# Fitting a minibinder to a Methanosarcina DUF3168 protein

How can a helical binder cover exposed hydrophobic side chains while accommodating the charges and backbone polar groups around them? This site on the DUF3168 domain-containing protein from Methanosarcina poses that problem to a 77-residue minibinder. All structures and binding effects described here are computed rather than measured.

Target sequence: MTIIDEAVRTILMNDATVTGFVGTRIFPKKLPLTCTFPAISIHKPSNPYNQISRSPRFQISCWTEDYLQVQQLSKAVEAALEGFSGIVSGIEIIRIIPLDAPDQDEDLPGVYHIPYDFRVIFRR

Starting binder: SDEKRIKSALKIARYFLANASSPEDKPLYEKAIKILERGWKIIQGYLKNPPKSMAEAEKLTGALKQIQRELEAVDSQ

In silico complex, binder last:
């Protein structure tokens, strides 16, 4: 887990709407297999440049048991992150930019998942 | 429900097997899928032939608890 991963988690943990859904269930890198929903996972898609970049691409995944709730949670995540700037965990975040949210056409009733990509531009 | 927990865990494992940041995590997700497929078979078997006695119900509960413990072990790695 890198310091920028912690900073992104902290932004979400500080948002009352997001934490109203997930509590503290915001997990960097991977989601526990035994995880209670709703929950959020934060990870960088596999890419050598993404691991060392000062503007990494993060995938913020929302996981719920309810179709409407996954949409609401995804919108809350976007609202917390879009255009964010400030110092978090000792890192100066210049700006967070929403990227494409791929459509999730999932066939498992009761398990809903929206991955949403963001670019996080930061300075030490 | 146990059925829902297994479905949720399968979706997680399959997603991160395909999309993990770290390829060294792939064997963990492959192991998890095998554990979950075994749990699914247990549940499907009992749905077809529900337990007829307290002893059979206790065996089902024990088998599903073992699945849960194996998943927790994967989560701790």
């Amino acid at each position: 887990m890198t310091i920028i991963d912690e900073a992104v988690r902290t932004i979400l943990m500080n948002d009352a709407t997001v934490t109203g859904f997930v509590g503290t269930r915001i997990f960097p890198k991977k989601l526990p297999l035994t995880c209670t929903f709703p929950a959020i996972s934060i990870h960088k898609p596999s890419n050598p440049y993404n691991q060392i970049s000062r503007s990494p691409r993060f995938q913020i995944s929302c996981w719920t048991e309810d179709y409407l709730q996954v949409q609401q949670l995804s919108k809350a995540v976007e609202a917390a992150l879009e255009g964010f700037s400030g110092i978090v965990s000792g890192i100066e975040i210049i700006r967070i930019i929403p990227l494409d949210a791929p459509d999730q056409d999932e066939d498992l009733p009761g398990v809903y998942h929206i991955p949403y990509d963001f670019r996080v531009i930061f300075r030490r | 429900s146990d059925e829902k927990r297994i479905k949720s865990a399968l979706k997680i494992a399959r997603y991160f097997l395909a999309n993990a940041s770290s390829p060294e995590d792939k064997p963990l997700y492959e192991k998890a899928i095998k554990i979950l497929e075994r749990g699914w078979k247990i549940i499907q078997g009992y749905l077809k032939n529900p337990p007829k006695s307290m002893a059979e119900a206790e065996k089902l509960t024990g088998a599903l608890k073992q699945i849960q413990r194996e998943l927790e072990a994967v989560d701790s790695q």

Target residues are labelled as such; all others belong to the binder. Initially, helix 1 lays Ser8, Lys11, Ile12, Tyr15 and Phe16 across a surface that includes target Leu31, Phe37, Trp63 and Val111. Ala32 in helix 2 and Val74 and Asp75 in helix 3 meet target Leu33, on a loop.

Each mutant is made from and compared with the incumbent, the best design so far. Its substitutions carry forward only if it improves predicted binding.

## K7R+A57E

Is the K7R+A57E mutant predicted to bind the target more strongly?

Prediction: Yes, it appears to bind more strongly and becomes the incumbent. In helix 1, Lys7 only grazes target Leu108 and Val111, whereas Arg7 rests against target Pro109 and hydrogen-bonds to its backbone. Lys11 gains a bond to the backbone of target Glu106. Position 57, in helix 3, makes no lasting contact either way, so arginine is the likelier contributor.

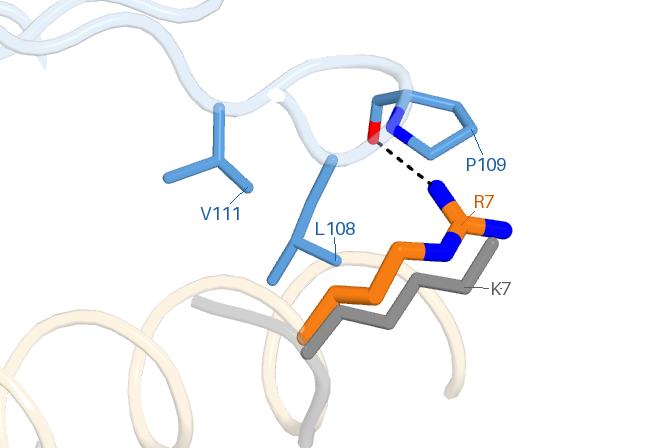
K7R beside target Leu108, Pro109 and Val111, with the old side chain gray, the new one orange and target residues blue. Dashes in these pictures mark polar contacts in a single prediction; the description keeps to bonds found in a majority of the models.

## K11R+Y15W

Is the interaction likely to be reinforced by K11R+Y15W?

Prediction: No, likely undermined. Arg11 forms a salt bridge with target Glu106 but gives up lysine's backbone bond there and its packing against target Trp63 and Leu108. Trp15 keeps tyrosine's aromatic neighbours but loses the hydrogen bond to target Gln59. Either exchange could be responsible.

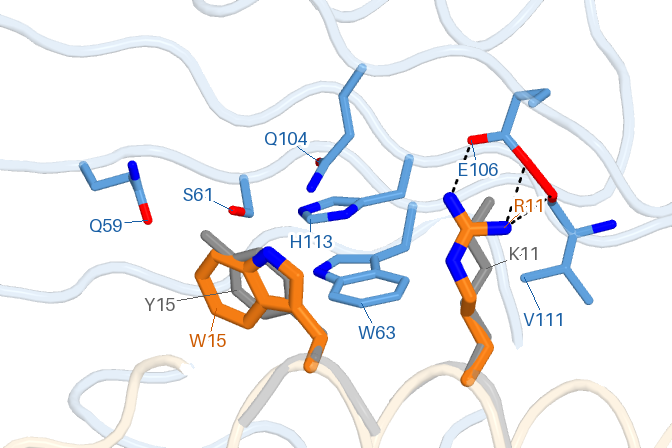
K11R+Y15W with target Gln59, Trp63, Glu106, Val111 and His113.

## R7K+L71F

What is the expected binding consequence of R7K+L71F?

Prediction: Greatly reduced binding. Lys7 retains the backbone bond to target Pro109. In helix 3, Phe71 presses against target Leu33 and Thr34, which leucine only brushes, while Ala32 and Val74 lose target Leu33. The larger ring may crowd its neighbours off the loop.

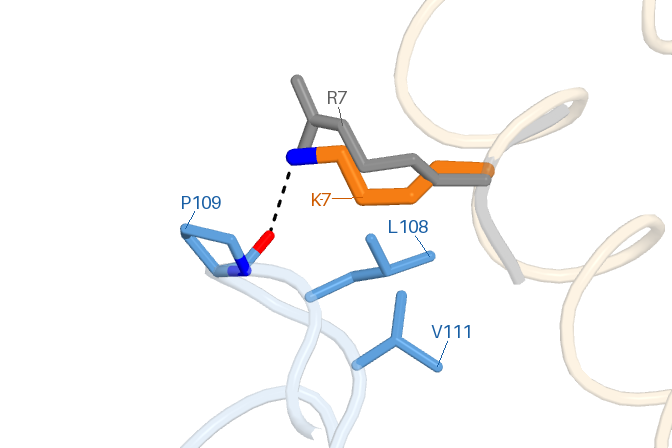
R7K near target Leu108, Pro109 and Val111.

## S8D+L28N

Is S8D+L28N predicted to bind more strongly?

Prediction: No, it appears to bind far more weakly. Asp8 lies against target Phe37 as serine does, but brings a negative charge close to target Glu65, suggesting repulsion. In helix 2, Asn28 loses leucine's faint contact with target Lys30, and Ala32 and Val74 also part from target Leu33.

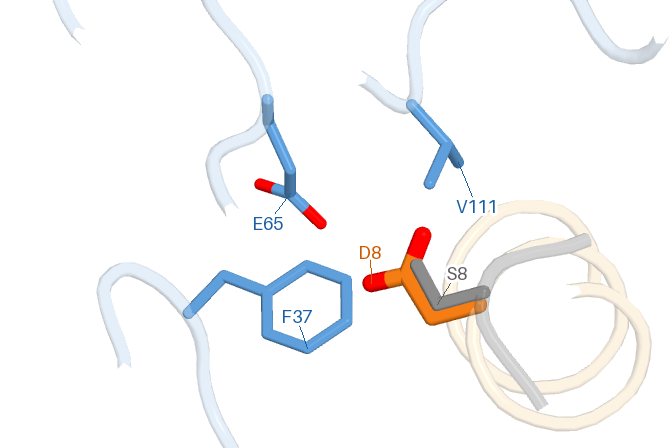
S8D with target Phe37, Glu65 and Val111.

## S53G

Is S53G likely to reinforce the interaction?

Prediction: No, it is likely left as is. Position 53 sits in a binder loop, where neither serine nor glycine makes sustained contact with the target.

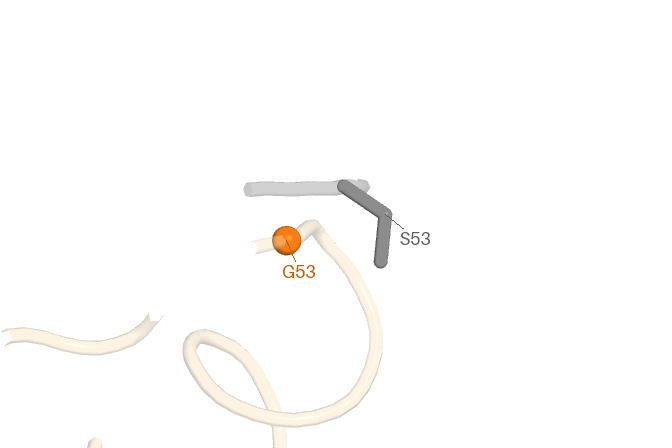
S53G, with no target residue close enough to draw.

## A9W+I12L

How is A9W+I12L expected to affect binding?

Prediction: Greatly reduced binding. In the incumbent, Ala9 meets target Leu33, and Ile12 nestles among target Leu31, Leu33, Phe37 and Trp63. The mutant cannot be placed reliably, so its contacts are unknown. Extra bulk and altered branching may both disturb this face of helix 1.

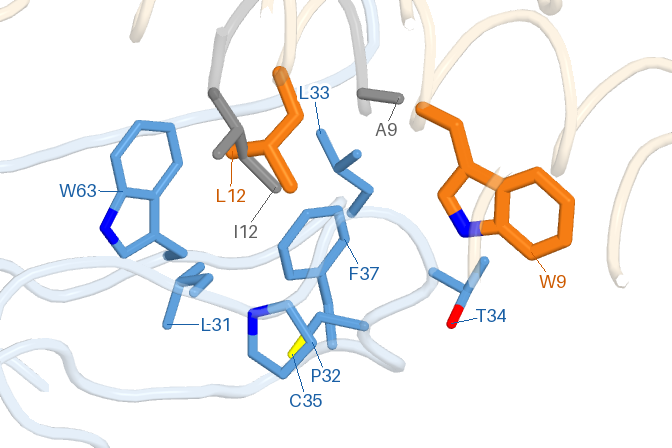
A9W+I12L with target Leu31, Leu33, Phe37 and Trp63.

## A9I+Y15K

Is stronger binding predicted for A9I+Y15K?

Prediction: No, it appears far weaker. No dependable bound arrangement emerges to explain why. Isoleucine adds bulk where Ala9 meets target Leu33, and lysine removes the ring that Tyr15 sets against target Trp63 and His113, so both are plausible causes.

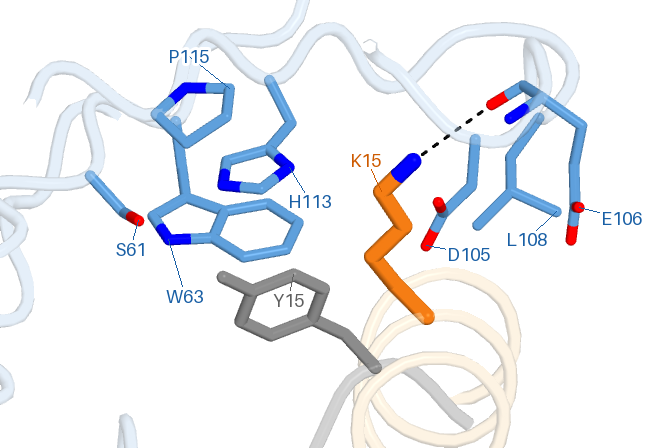
Y15K with target Trp63, Asp105, Glu106 and His113.

## L28M+Q77D

Is the interaction likely to be reinforced by L28M+Q77D?

Prediction: No, likely undermined. Like leucine, Met28 only skims the target, while Asp77 at the binder's end loses glutamine's glancing contact with target Lys30. Phe16 gains target Trp63, but Ala9, Ala32 and Val74 lose target Leu33, which may outweigh that gain.

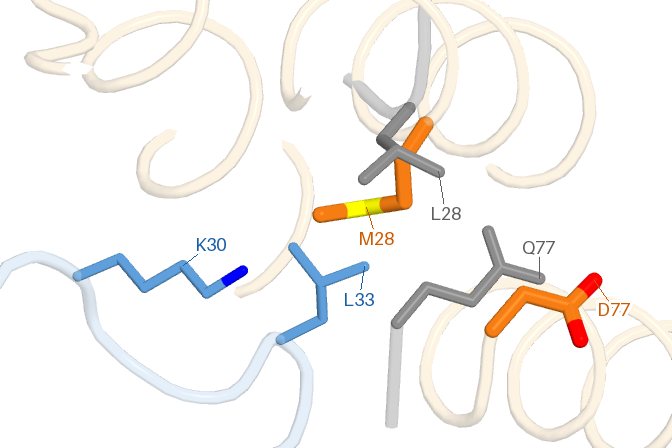
L28M+Q77D with target Lys30 and Leu33.

## D25V+A32P

What is the expected binding consequence of D25V+A32P?

Prediction: Reduced binding. Val25, like aspartate, sits at the fringe of target Lys30, but cannot complement its charge. Pro32 still touches target Leu33, though proline may distort helix 2. Tyr15 gains hydrogen bonds to target His43 and Ser61, while Asp75 loses its bond to the backbone of target Leu33.

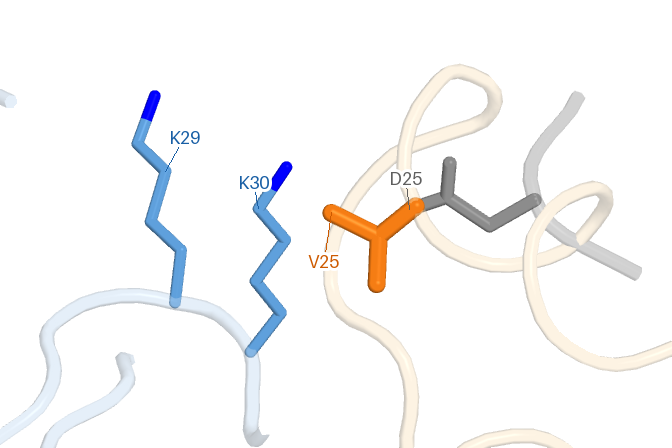
D25V beside target Lys29 and Lys30.

## I12L

Is the I12L mutant predicted to bind more strongly?

Prediction: No, it appears to bind far more weakly. Leucine touches the same target residues as isoleucine, namely Leu31, Leu33, Phe37 and Trp63, although Ala32 loses target Leu33. The contacts hardly explain so large an effect. Isoleucine's branch next to the backbone may fit this hydrophobic patch more closely.

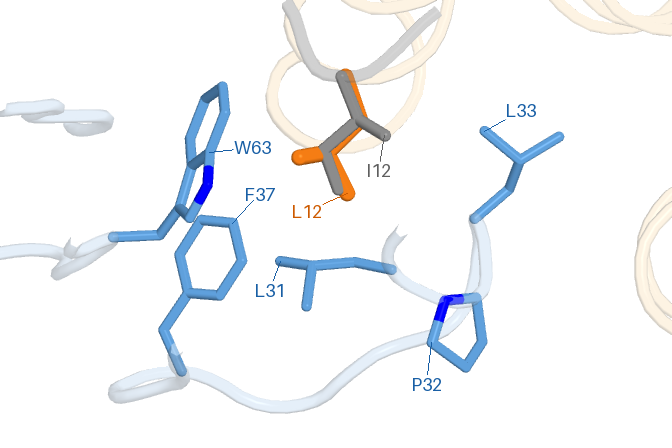
I12L among target Leu31, Leu33, Phe37 and Trp63.

## L28W+L71F

Is L28W+L71F likely to reinforce the interaction?

Prediction: No, it is likely severely undermined. Both rings lean on target Leu33, replacing leucines that scarcely reach the target. Yet Ala32 and Val74 lose that residue, and Lys11 loses target Trp63. As in the earlier Phe71 mutant, added bulk seems to displace existing packing.

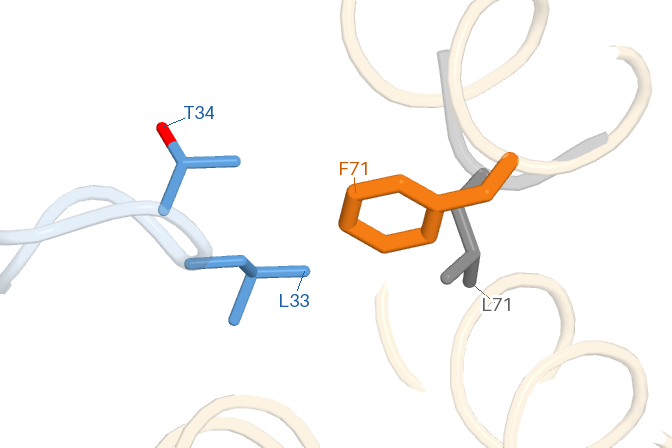
L71F by target Leu33 and Thr34, with the old binder laid onto the new pose.

## A9G+A32G

How is A9G+A32G expected to affect binding?

Prediction: Enhanced binding, making this the incumbent. Both alanines rest on target Leu33, whereas the glycines hardly touch it, and the binder shifts. Ser8 gains target Thr36, and Lys11 gains target Phe37 and a salt bridge to target Glu65. The backbone bonds to target Pro109 and Glu106 disappear. Glycine usually costs helix stability, but removing these methyl groups may let the binder settle better around the loop. Neither substitution is tested alone.

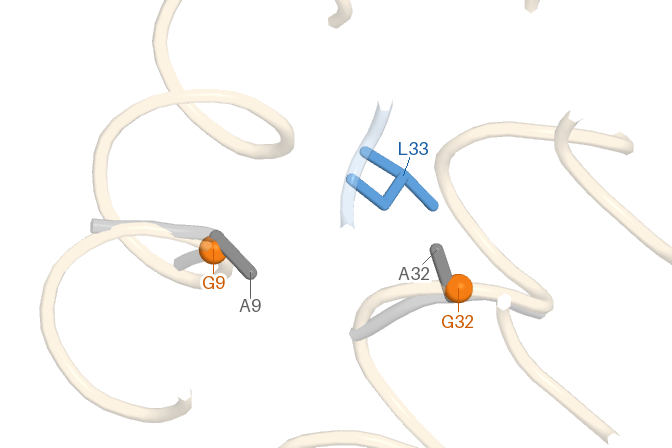
A9G+A32G around target Leu33, with the old binder laid onto the new pose.

## S8E+Y15R

Is stronger binding predicted for S8E+Y15R?

Prediction: No, it appears far weaker. Arg15 forms a salt bridge to target Asp105 and a hydrogen bond to target His113, but loses tyrosine's contact with target Val111. Glu8 adds a bond to the backbone of target Phe37 while approaching target Glu65. Charge repulsion, loss of the ring, or both may outweigh the new bonds.

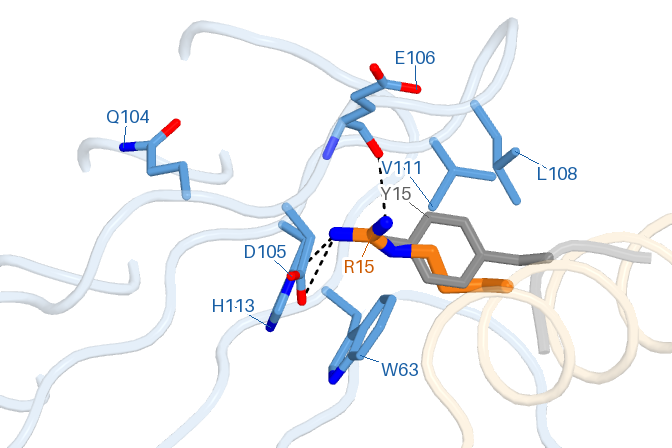
Y15R with target Trp63, Asp105, Leu108, Val111 and His113.

## F16Y

Is the interaction likely to be reinforced by F16Y?

Prediction: Yes, likely reinforced, and this mutant becomes the incumbent. Tyr16 preserves phenylalanine's packing against target Lys30, Leu31 and Trp63 and adds a hydrogen bond to the backbone of target Leu31. The hydroxyl probably satisfies a polar group beside the hydrophobic patch. Ile12 and Ala13 also gain target Leu33, though Val74 loses it.

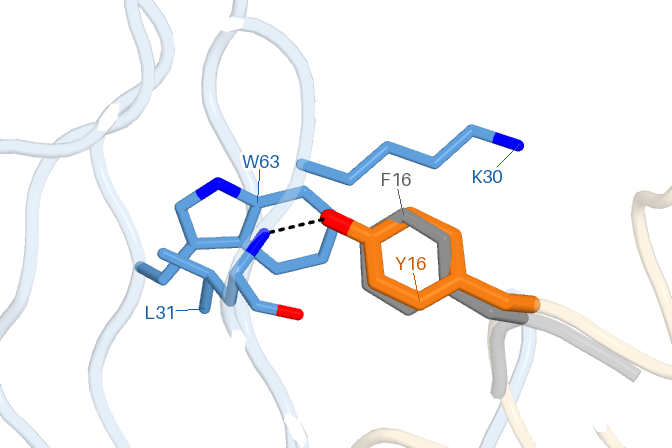
F16Y with target Lys30, Leu31 and Trp63.

## K4E+Q68K

What is the expected binding consequence of K4E+Q68K?

Prediction: Essentially unaltered binding. Early in helix 1, Glu4 meets target Thr36 more fully than lysine does, while in helix 3, Lys68 loosens glutamine's contact with target Thr34. These changes may cancel or simply matter little.

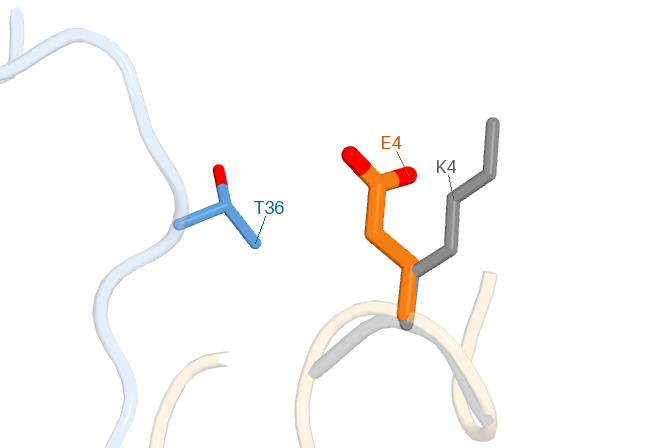
K4E beside target Thr36.

## K4N+D75S

Is K4N+D75S predicted to bind more strongly?

Prediction: No, it appears comparable. Asn4, like lysine, only grazes target Thr36. Ser75 gives up packing against target Leu33 but keeps the bond to its backbone and the contact with target Pro32, suggesting that aspartate's charge is dispensable.

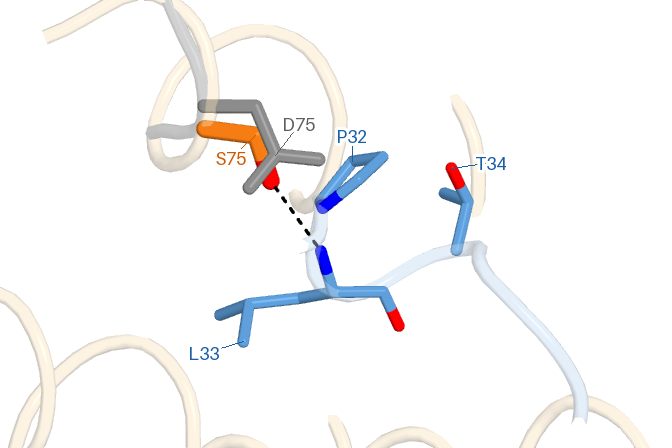
D75S with target Pro32, Leu33 and Thr34.

## G9A+E57A

Is G9A+E57A likely to reinforce the interaction?

Prediction: No, it is likely severely undermined. Ala9 only brushes target Leu33, much as glycine does, but the binder moves. Lys4 takes over the salt bridge to target Glu65 from Lys11, which also loses target Phe37, and Ser8 loses target Thr36. Position 57 still has no stable contact, so the restored methyl at position 9 is the likelier cause.

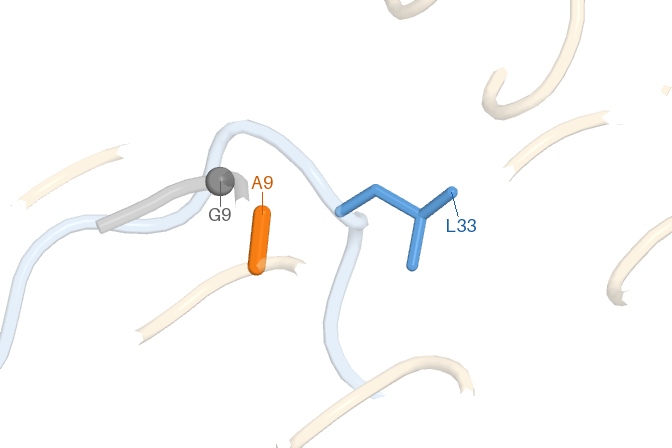
G9A beside target Leu33.

## Y16D

How is Y16D expected to affect binding?

Prediction: Greatly reduced binding. Asp16 scarcely reaches target Lys30 and Leu31, forfeiting tyrosine's packing and backbone bond. The binder shifts, and Lys11 trades target Phe37 and Glu65 for target Trp63. A short carboxylate seems unable to replace the ring, even near a lysine.

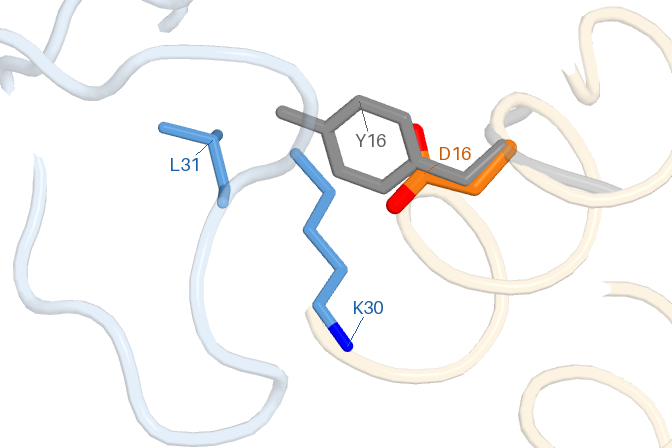
Y16D by target Lys30 and Leu31, with the old binder laid onto the new pose.

## A13E+R14H

Is stronger binding predicted for A13E+R14H?

Prediction: No, it appears far weaker. In helix 1, Glu13 keeps alanine's contact with target Leu33 and adds a salt bridge to target Lys30, while His14 loses arginine's light touch on target Leu108. The binder shifts, separating Ser8 from target Thr36 and Lys11 from target Phe37 and Glu65. The new charge pair apparently cannot compensate.

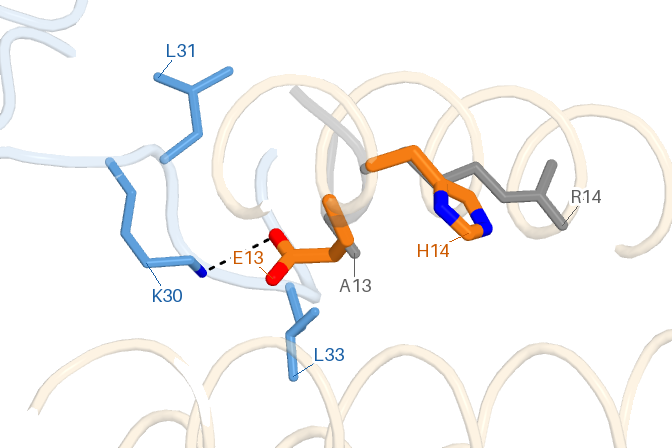
A13E+R14H with target Lys30, Leu31 and Leu33, with the old binder laid onto the new pose.

## Which design comes out best?

The best design carries K7R+G at neither end alone but the accumulated set K7R+A9G+F16Y+A32G+A57E. It is predicted to bind far better than the starting binder, and its interface is modelled with confidence.

Final binder: SDEKRIRSGLKIARYYLANASSPEDKPLYEKGIKILERGWKIIQGYLKNPPKSMAEEEKLTGALKQIQRELEAVDSQ

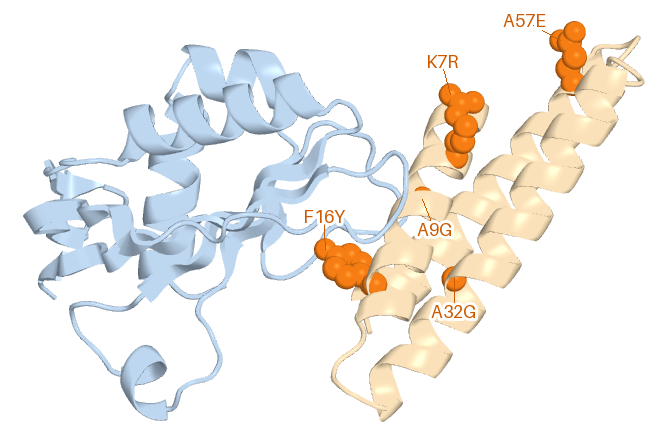
The final complex, with the target pale blue, the binder pale orange and side chains that differ from the start as orange spheres.

## What does this target want from a binder?

The predictions favor an interface carried by helix 1. Position 12 prefers isoleucine to leucine against target Leu31, Leu33 and Phe37. Tyrosines at 15 and 16 both cover target Trp63, with Tyr15 hydrogen-bonding to target Asp105 and His113, and Tyr16 to the backbone of target Leu31. Lys11 pairs with target Glu65, beside a small, neutral Ser8.

Around target Leu33, the predictions favor leaving room, with glycines at 9 and 32 taken together. Ala13, Tyr29 and Leu71 supply the packing, and either aspartate or serine at 75 bonds to the loop's backbone. Asp25 complements target Lys30.

They argue against a short acid at 16 and, less certainly because the substitutions come in pairs, against acids at 8 or 13, added bulk at 9, 28 or 71, proline at 32, and replacing Tyr15. A new salt bridge or larger side chain is not expected to help unless the surrounding fit suits it too.